# Editing a minibinder against phosphinothricin acetyltransferase

Target, phosphinothricin acetyltransferase: MPAPSATDELVLRDCEAGDIAEITAIYAQAVLTGSASFEIEPPSEIEMARRREALVAGNFPYAVAIVGGELAGYAYAGPYRPRPAYANTVESSVYVREGFQDRGIGRALMMRVIGEAEACGFRQMLAVIGDSNNRASIRLHESLGFRIIGTLQSVGWKHGRWLDTVLVQRALGPGDASPPAGAGR

Starting minibinder: MREYRYRVELFEQLSPDDFKFAVFAQEGHRITLIVTRIEREGDESIEELGERAVAKAKAYLASQE

Structure prediction before any mutation:
Amino acid sequence: MPAPSATDELVLRDCEAGDIAEITAIYAQAVLTGSASFEIEPPSEIEMARRREALVAGNFPYAVAIVGGELAGYAYAGPYRPRPAYANTVESSVYVREGFQDRGIGRALMMRVIGEAEACGFRQMLAVIGDSNNRASIRLHESLGFRIIGTLQSVGWKHGRWLDTVLVQRALGPGDASPPAGAGR
Amino acid sequence: MREYRYRVELFEQLSPDDFKFAVFAQEGHRITLIVTRIEREGDESIEELGERAVAKAKAYLASQE
Repeated sequence: MPAPSATDELVLRDCEAGDIAEITAIYAQAVLTGSASFEIEPPSEIEMARRREALVAGNFPYAVAIVGGELAGYAYAGPYRPRPAYANTVESSVYVREGFQDRGIGRALMMRVIGEAEACGFRQMLAVIGDSNNRASIRLHESLGFRIIGTLQSVGWKHGRWLDTVLVQRALGPGDASPPAGAGR
Repeated sequence: MREYRYRVELFEQLSPDDFKFAVFAQEGHRITLIVTRIEREGDESIEELGERAVAKAKAYLASQE
């Protein structure tokens, strides 16, 4: 029987600028062939680098998963919406490279992003899952304490069909049990 | 050497004596997460196995410096 080795461990670390080429390829595959992203054309590497820079500059979590020296997926959290009252709420995203699915990588990525969002003091996390047939992503999020808030039916058009989004939410840290840091209003 | 605050969660049980743990190594707001495999030796509790996972992750992180 095969024995595990140190190179088979799953390690989650901060995304670095050098990771962006592989992240761009992972996301392009998701955009072109899947329904999890509602983008139609894959963003360029330059645009993906810009998106990373914006999140890093805002001190938002952005992580990659490494298995055997290979980048197997990535995840991040960012602002839910731009208006100031939403400042304590983040939206997460996770993408696993084709060929690495069903190996716990998405779960590990999300565990790290949730933990970092809690450590940063955010109070709520949302995710938007496309489509409602994406039962693996729904189950993943539920296993991590997210609750399904609802399904927005037929809000996207892609691949010649109408697509739903499933909105899920969990509290972070103390949630709404206390005011956020710096609350004056 | 960096000073981390550690915590651990059971990630997956592969068999009655074979486990994966998620070890969170936190420095400020930053978290390094290592998923590592631990095989039960005798009658160890889940908590004791988690402590071994933390020790293993500490050794791994020390080797990366």

All structures and binding outcomes described here were computed rather than measured.

## Candidate 1: A22G and R37Q

Binder Ala22, on the second strand, only grazed target Met111, while binder Arg37, on the third, had no lasting contact with the target. Together, A22G and R37Q were predicted to make a far worse binder, and no reliable pose emerged. The sparse contacts did not explain this. Glycine may have destabilized the strand, but neither edit was tested alone. The starting design remained the best design so far.

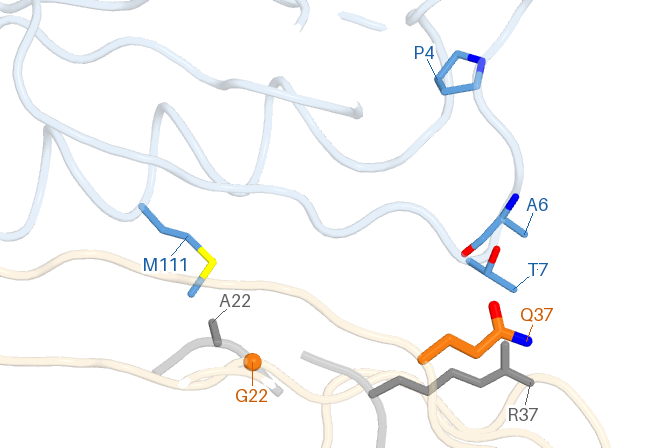
A22G and R37Q with target Pro4, Ala6, Thr7 and Met111, showing old side chains in gray, new ones in orange and target residues in blue. Here and below, any dashes link polar atoms that lie close in one sampled model; the text follows the consensus of the predictions, so the two can differ.

## Candidate 2: L33M and I34F

On the third strand, binder Leu33 hydrogen-bonded backbone to backbone with target Leu12 and packed against target Leu12, Met111 and Arg112. Its neighbor Ile34 brushed target Glu9 and Leu10. The pair L33M and I34F was predicted to improve binding, and both edits were carried forward.

Met33 kept the backbone bond and the packing on Leu12 and Arg112, while Phe34 settled against target Val11. The ring may have covered that hydrophobic side chain better than isoleucine, though either edit could have supplied the gain. It came despite lost contacts: binder positions 33 and 24 left target Met111, binder Phe11 left target Gly104, and binder His29 lost its hydrogen bond to target Ala119.

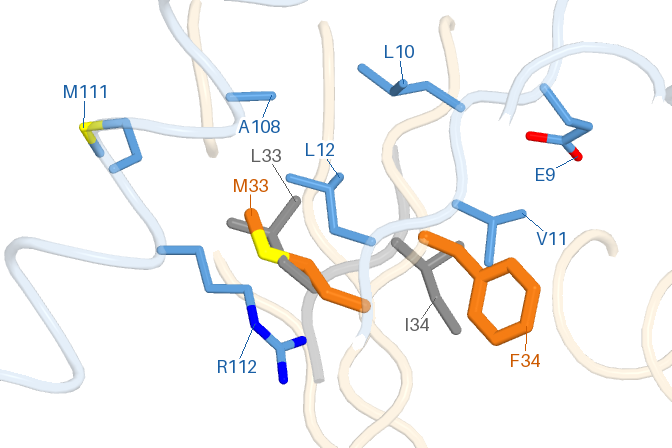
L33M and I34F with target Glu9, Leu10, Val11, Leu12, Met111 and Arg112.

## Candidate 3: T36K

Binder Thr36, on the third strand, formed a hydrogen bond with target Glu9. The T36K variant's affinity was estimated to be far lower than that of the best design so far, and the edit was dropped. The complex could not be modelled with confidence. Although lysine complements glutamate in charge, its long, flexible chain may have been a poor substitute for a short hydrogen-bonding group held close to the strand.

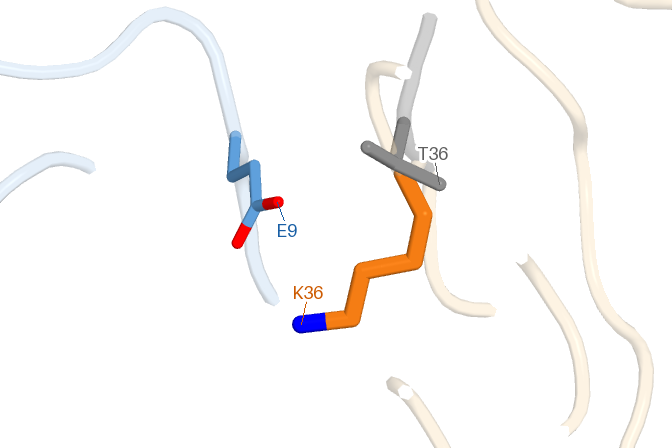
T36K with target Glu9.

## Candidate 4: M33V

Binder Met33 paired with the backbone of target Leu12 and rested against target Leu12 and Arg112. M33V was predicted to give a much weaker binder, with no dependable pose, so methionine stayed. Valine generally suits strands, but it is short and branches at the beta carbon. It may have lacked the reach that leucine and methionine offered here.

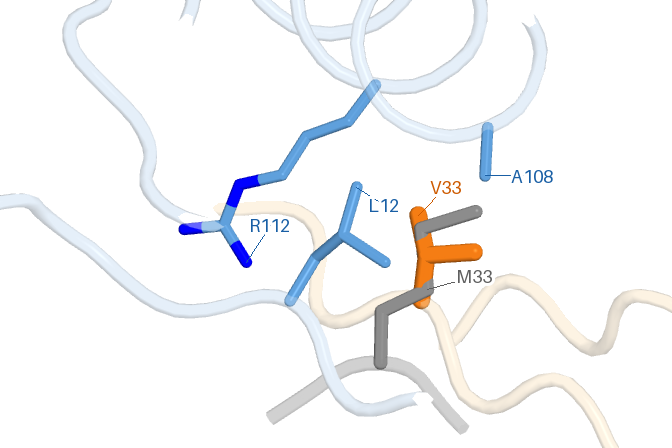
M33V with target Leu12, Ala108 and Arg112.

## Candidate 5: M33I and S63I

This candidate replaced binder Met33, which lay against target Leu12 and Arg112, and binder Ser63, a helix residue with no regular target contact. M33I with S63I was expected to impair binding severely, and neither was kept. No convincing pose was found. Isoleucine shares valine's beta branch, suggesting that shape mattered at position 33 as well as hydrophobicity, although S63I may have contributed.

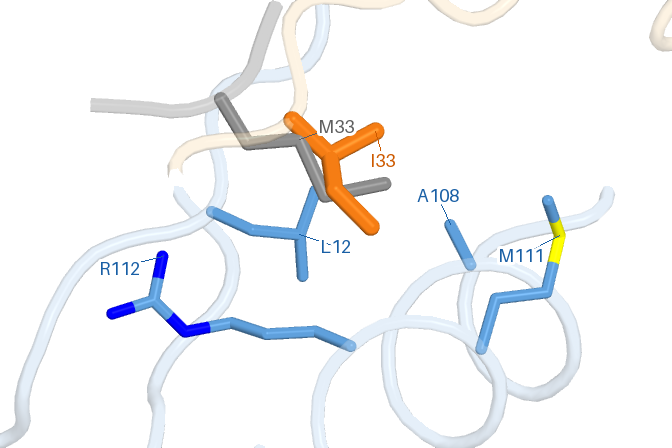
M33I with target Leu12, Ala108, Met111 and Arg112.

## Candidate 6: E12Y

Binder Glu12, on the first strand, made only glancing contact with target Arg107. The E12Y variant's estimated affinity was close to that of the best design so far, which stayed in place. Tyr12 found no stable partner on the target. Opposite charges so loosely associated had apparently contributed little.

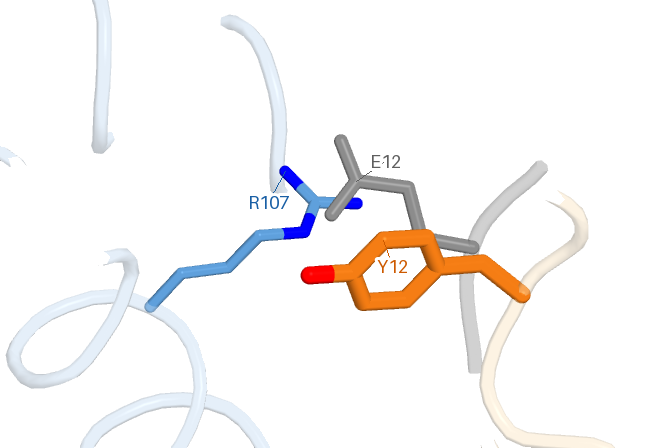
E12Y with target Arg107.

## Candidate 7: Y60Q

Binder Tyr60 reached from the helix to pack against target Val11. Y60Q was predicted to produce a far poorer binder and was discarded. The variant had no trustworthy pose. Glutamine is polar and lacks a broad ring, so it likely could not cover Val11 as tyrosine had.

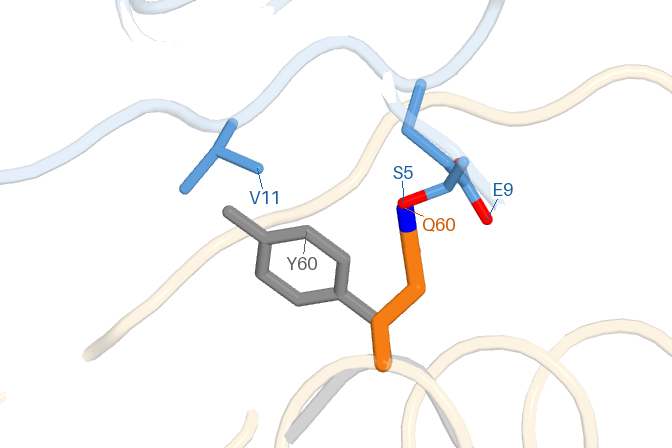
Y60Q, with the variant laid onto the earlier design's pose, beside target Ser5, Glu9 and Val11.

## Candidate 8: K56N

Binder Lys56, also on the helix, had formed a salt bridge with target Glu9 in the starting design but touched it only lightly in the best design so far. K56N weakened predicted binding, and lysine was retained. Asn56 made no sustained contact with the target. Being shorter and neutral, it presumably gave up an attraction to Glu9 that helped even without close contact.

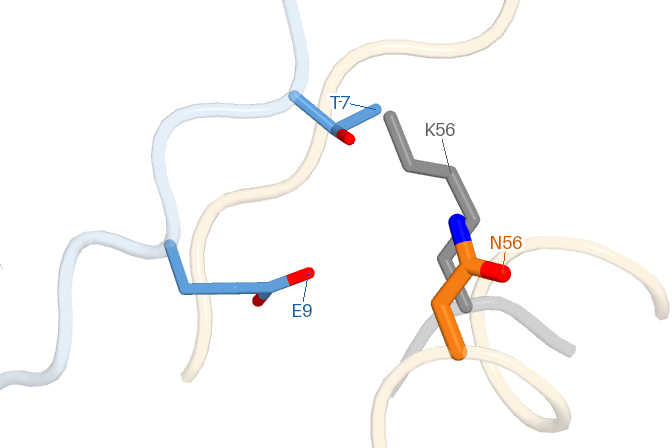
K56N with target Thr7 and Glu9.

## Candidate 9: I31Y and M33Y

On the third strand, the backbone of binder Ile31 hydrogen-bonded to target Arg112, and binder Met33 lay against target Leu12 and Arg112. Affinity with I31Y and M33Y was estimated to be far below that of the best design so far, and both were dropped. No pose was reliable. The bulky rings may have crowded the target helix bearing Arg112, but their effects could not be separated.

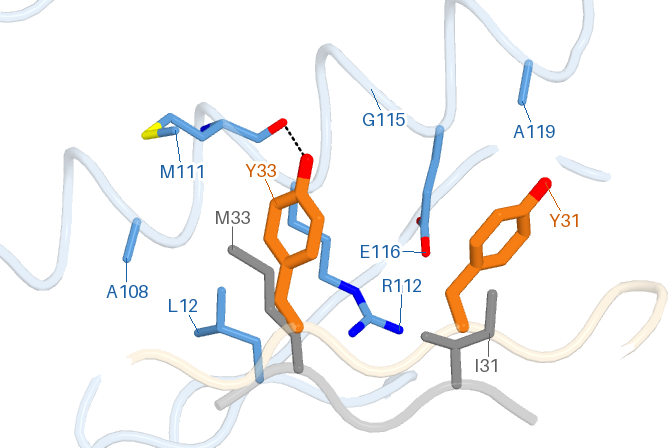
I31Y and M33Y with target Leu12, Met111, Arg112, Gly115 and Glu116.

## Candidate 10: F11G and E39Q

Binder Phe11, on the first strand, packed against target Arg107, Ala108 and Met111. Binder Glu39, on the third, had no persistent target contact. F11G and E39Q were predicted to make a better binder, and both entered the best design so far.

Neither new residue held a contact with the target, but the pose shifted. Binder Thr32 now packed against target Arg13 and binder Thr36 against target Glu9, while binder Met33 lost its packing on target Arg112. Removing the ring may have let the binder sit more favorably along the target strand. Removing a negative charge may also have helped beside this acidic stretch, and neither edit was isolated.

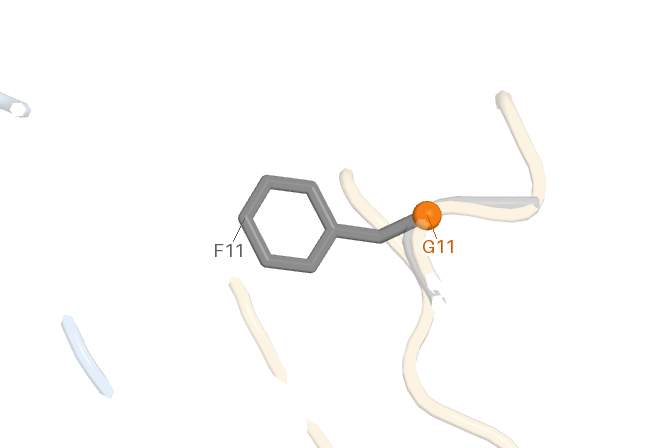
F11G, with the old binder laid onto the new pose and no target residue close enough to be drawn.

## Candidate 11: F34Y and R37K

On the third strand, binder Phe34 now lay against target Glu9 and Val11, and binder Arg37 both packed against target Asp8 and formed a salt bridge with it. F34Y with R37K made little difference to computed binding, and the pair was not adopted. Tyr34 kept the ring's contacts, and Lys37 kept the salt bridge without the packing. Preserving an aromatic ring and a positive charge seemed sufficient.

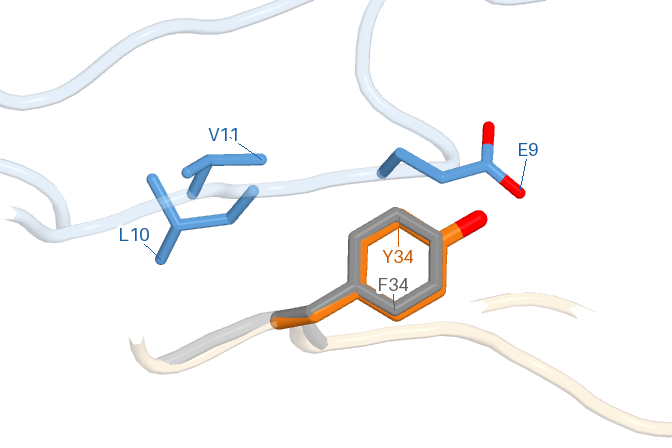
F34Y with target Glu9, Leu10 and Val11.

## Candidate 12: Y4R and M33V

Binder Tyr4 sat in a loop with no lasting target contact, while binder Met33 still bonded to and packed against target Leu12. The variant with Y4R and M33V had a far lower estimated affinity than the best design so far and was set aside. It gave no credible pose. M33V alone had done the same earlier, making it the likelier cause.

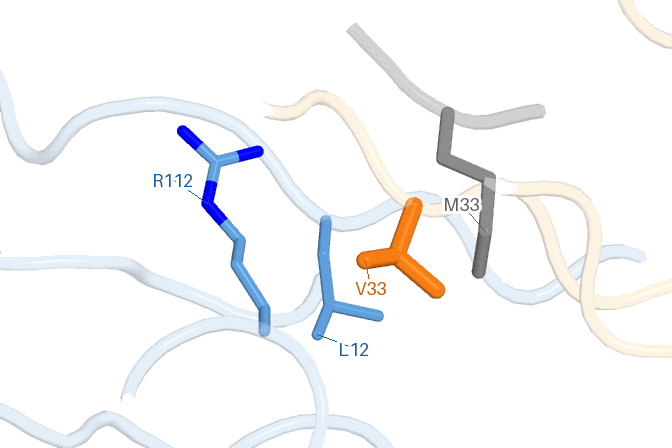
M33V with target Leu12 and Arg112.

## Candidate 13: F34N and Y60H

Binder Phe34 and Tyr60 both packed against target Val11, from strand and helix respectively, and Phe34 also met target Glu9. F34N and Y60H were expected to make a much worse binder, so both original residues stayed. The pose became uncertain. Smaller, more polar side chains likely stripped Val11 of its hydrophobic cover, though each edit's share was unknown.

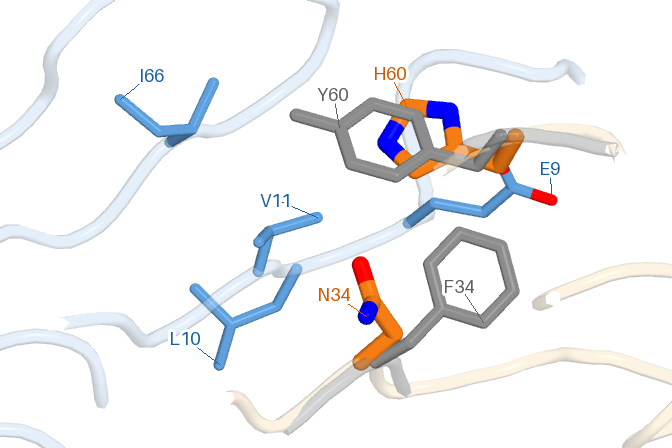
F34N and Y60H, with the variant laid onto the earlier design's pose, beside target Glu9, Leu10, Val11 and Ile66.

## Candidate 14: R30E and M33V

Binder Arg30, on the third strand, formed salt bridges with target Asp14 and Glu16, and binder Met33 rested on target Leu12. R30E with M33V was predicted to impair binding greatly, and neither was carried forward. No dependable complex was modelled. Glutamate would be expected to repel those acidic residues, but M33V could have explained the result by itself.

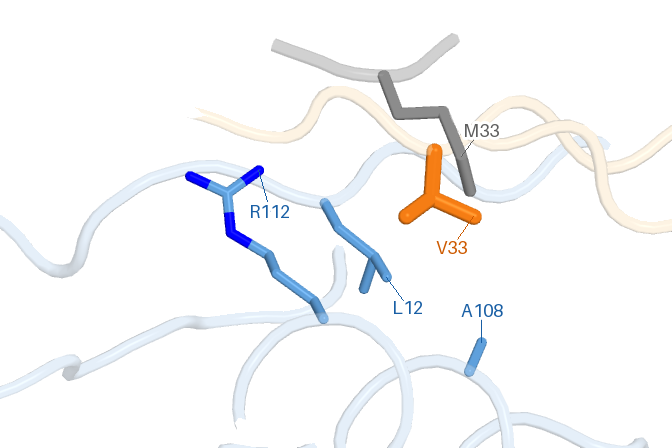
M33V with target Leu12, Ala108 and Arg112.

## Candidate 15: V35F

Binder Val35, on the third strand, hydrogen-bonded backbone to backbone with target Leu10 and packed against it. The V35F variant's affinity was estimated to be higher than that of the best design so far, and the edit was kept.

Phe35 preserved those contacts and also reached target Leu12. Binder Met33 regained its packing on target Arg112, while binder Thr32 lost its hold on target Arg13. Alternate side chains of a strand point the same way, so Leu10 and Leu12 offered a shared hydrophobic surface that the larger ring likely covered better.

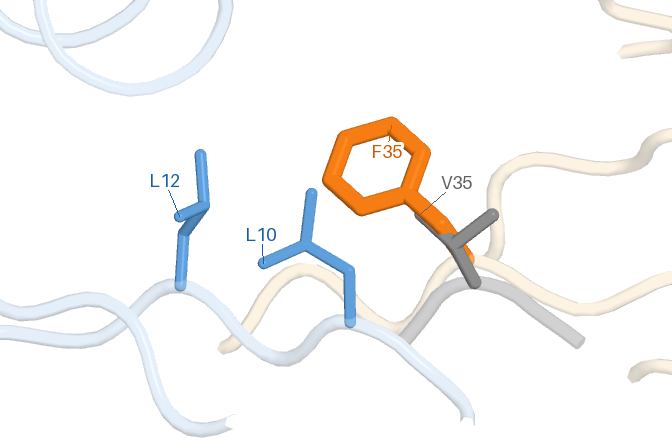
V35F with target Leu10 and Leu12.

## Candidate 16: F34E

Binder Phe34 packed against target Glu9 and Val11. F34E was predicted to yield a far weaker binder and was not kept. No reliable pose remained. Glutamate would have removed the ring from Val11 and placed a negative charge beside Glu9. This fitted the earlier results, in which tyrosine was tolerated here and asparagine appeared in a poorly rated pair.

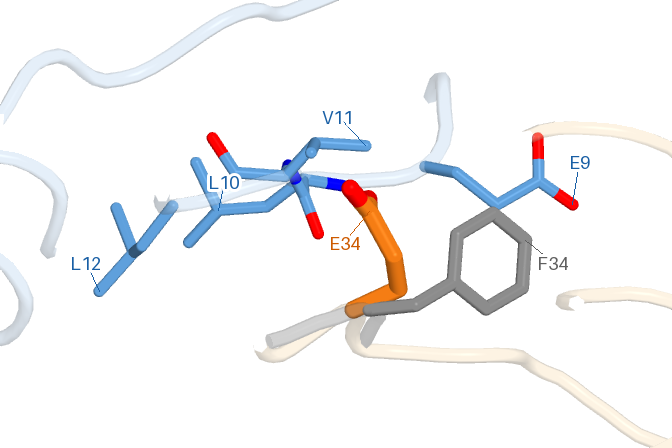
F34E, with the variant laid onto the earlier design's pose, beside target Glu9, Leu10, Val11 and Leu12.

## Candidate 17: G50E

Binder Gly50 lay in the helix without any regular target contact. G50E left predicted binding about the same, and the best design so far stood. Glu50 likewise found no target partner, suggesting that the position lay outside the interface.

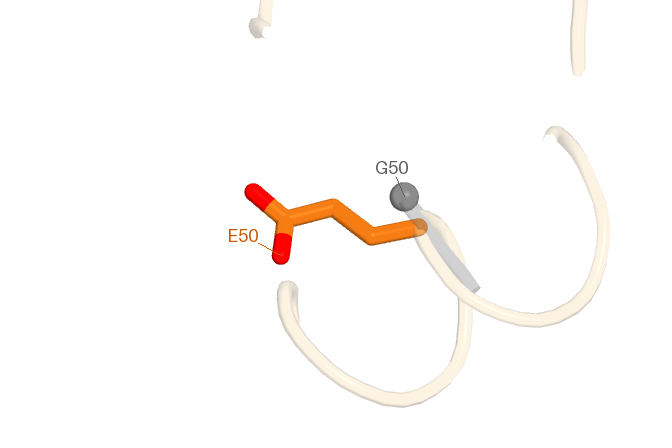
G50E, with no target residue close enough to be drawn.

## The final design and what the target wants

The overall best was candidate 15, carrying F11G, L33M, I34F, V35F and E39Q. It was predicted to bind far better than the starting design, with a confidently modelled interface.

Final sequence: MREYRYRVELGEQLSPDDFKFAVFAQEGHRITMFFTRIQREGDESIEELGERAVAKAKAYLASQE

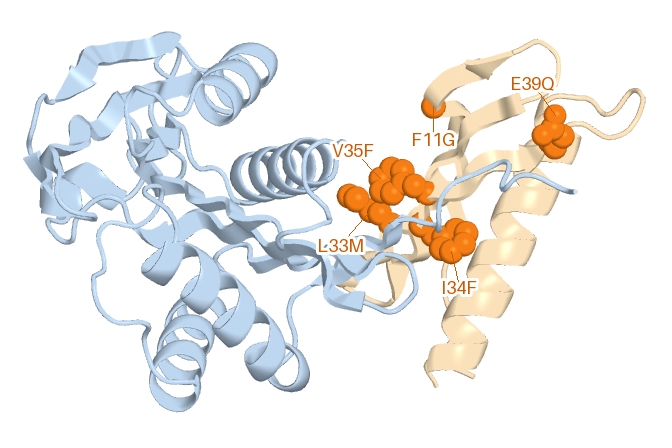
The whole final complex, with the target in pale blue, the binder in pale orange and side chains that differ from the start as orange spheres.

The predictions favored a binder whose third strand paired with the target's strand, through backbone hydrogen bonds from binder positions 33 and 35 to target Leu12 and Leu10. On one face, they favored methionine at binder position 33, reaching target Leu12 and Arg112, and phenylalanine at 35, spanning both leucines. On the other, they favored phenylalanine or tyrosine at 34 and tyrosine at 60, covering target Val11.

Polar contacts flanked this core. The predictions favored threonine at binder position 36 and lysine at 56 for target Glu9. Binder Arg30 formed a salt bridge with target Glu16, and the backbone of binder Ile31 bonded to target Arg112, though neither position was edited alone. The contacts of binder Phe11 with the target helix appeared dispensable.

The predictions disfavored valine at binder position 33, glutamate at 34, lysine at 36, asparagine at 56 and glutamine at 60. Less certainly, because they came in paired edits, they also argued against isoleucine or tyrosine at 33, asparagine at 34 and histidine at 60.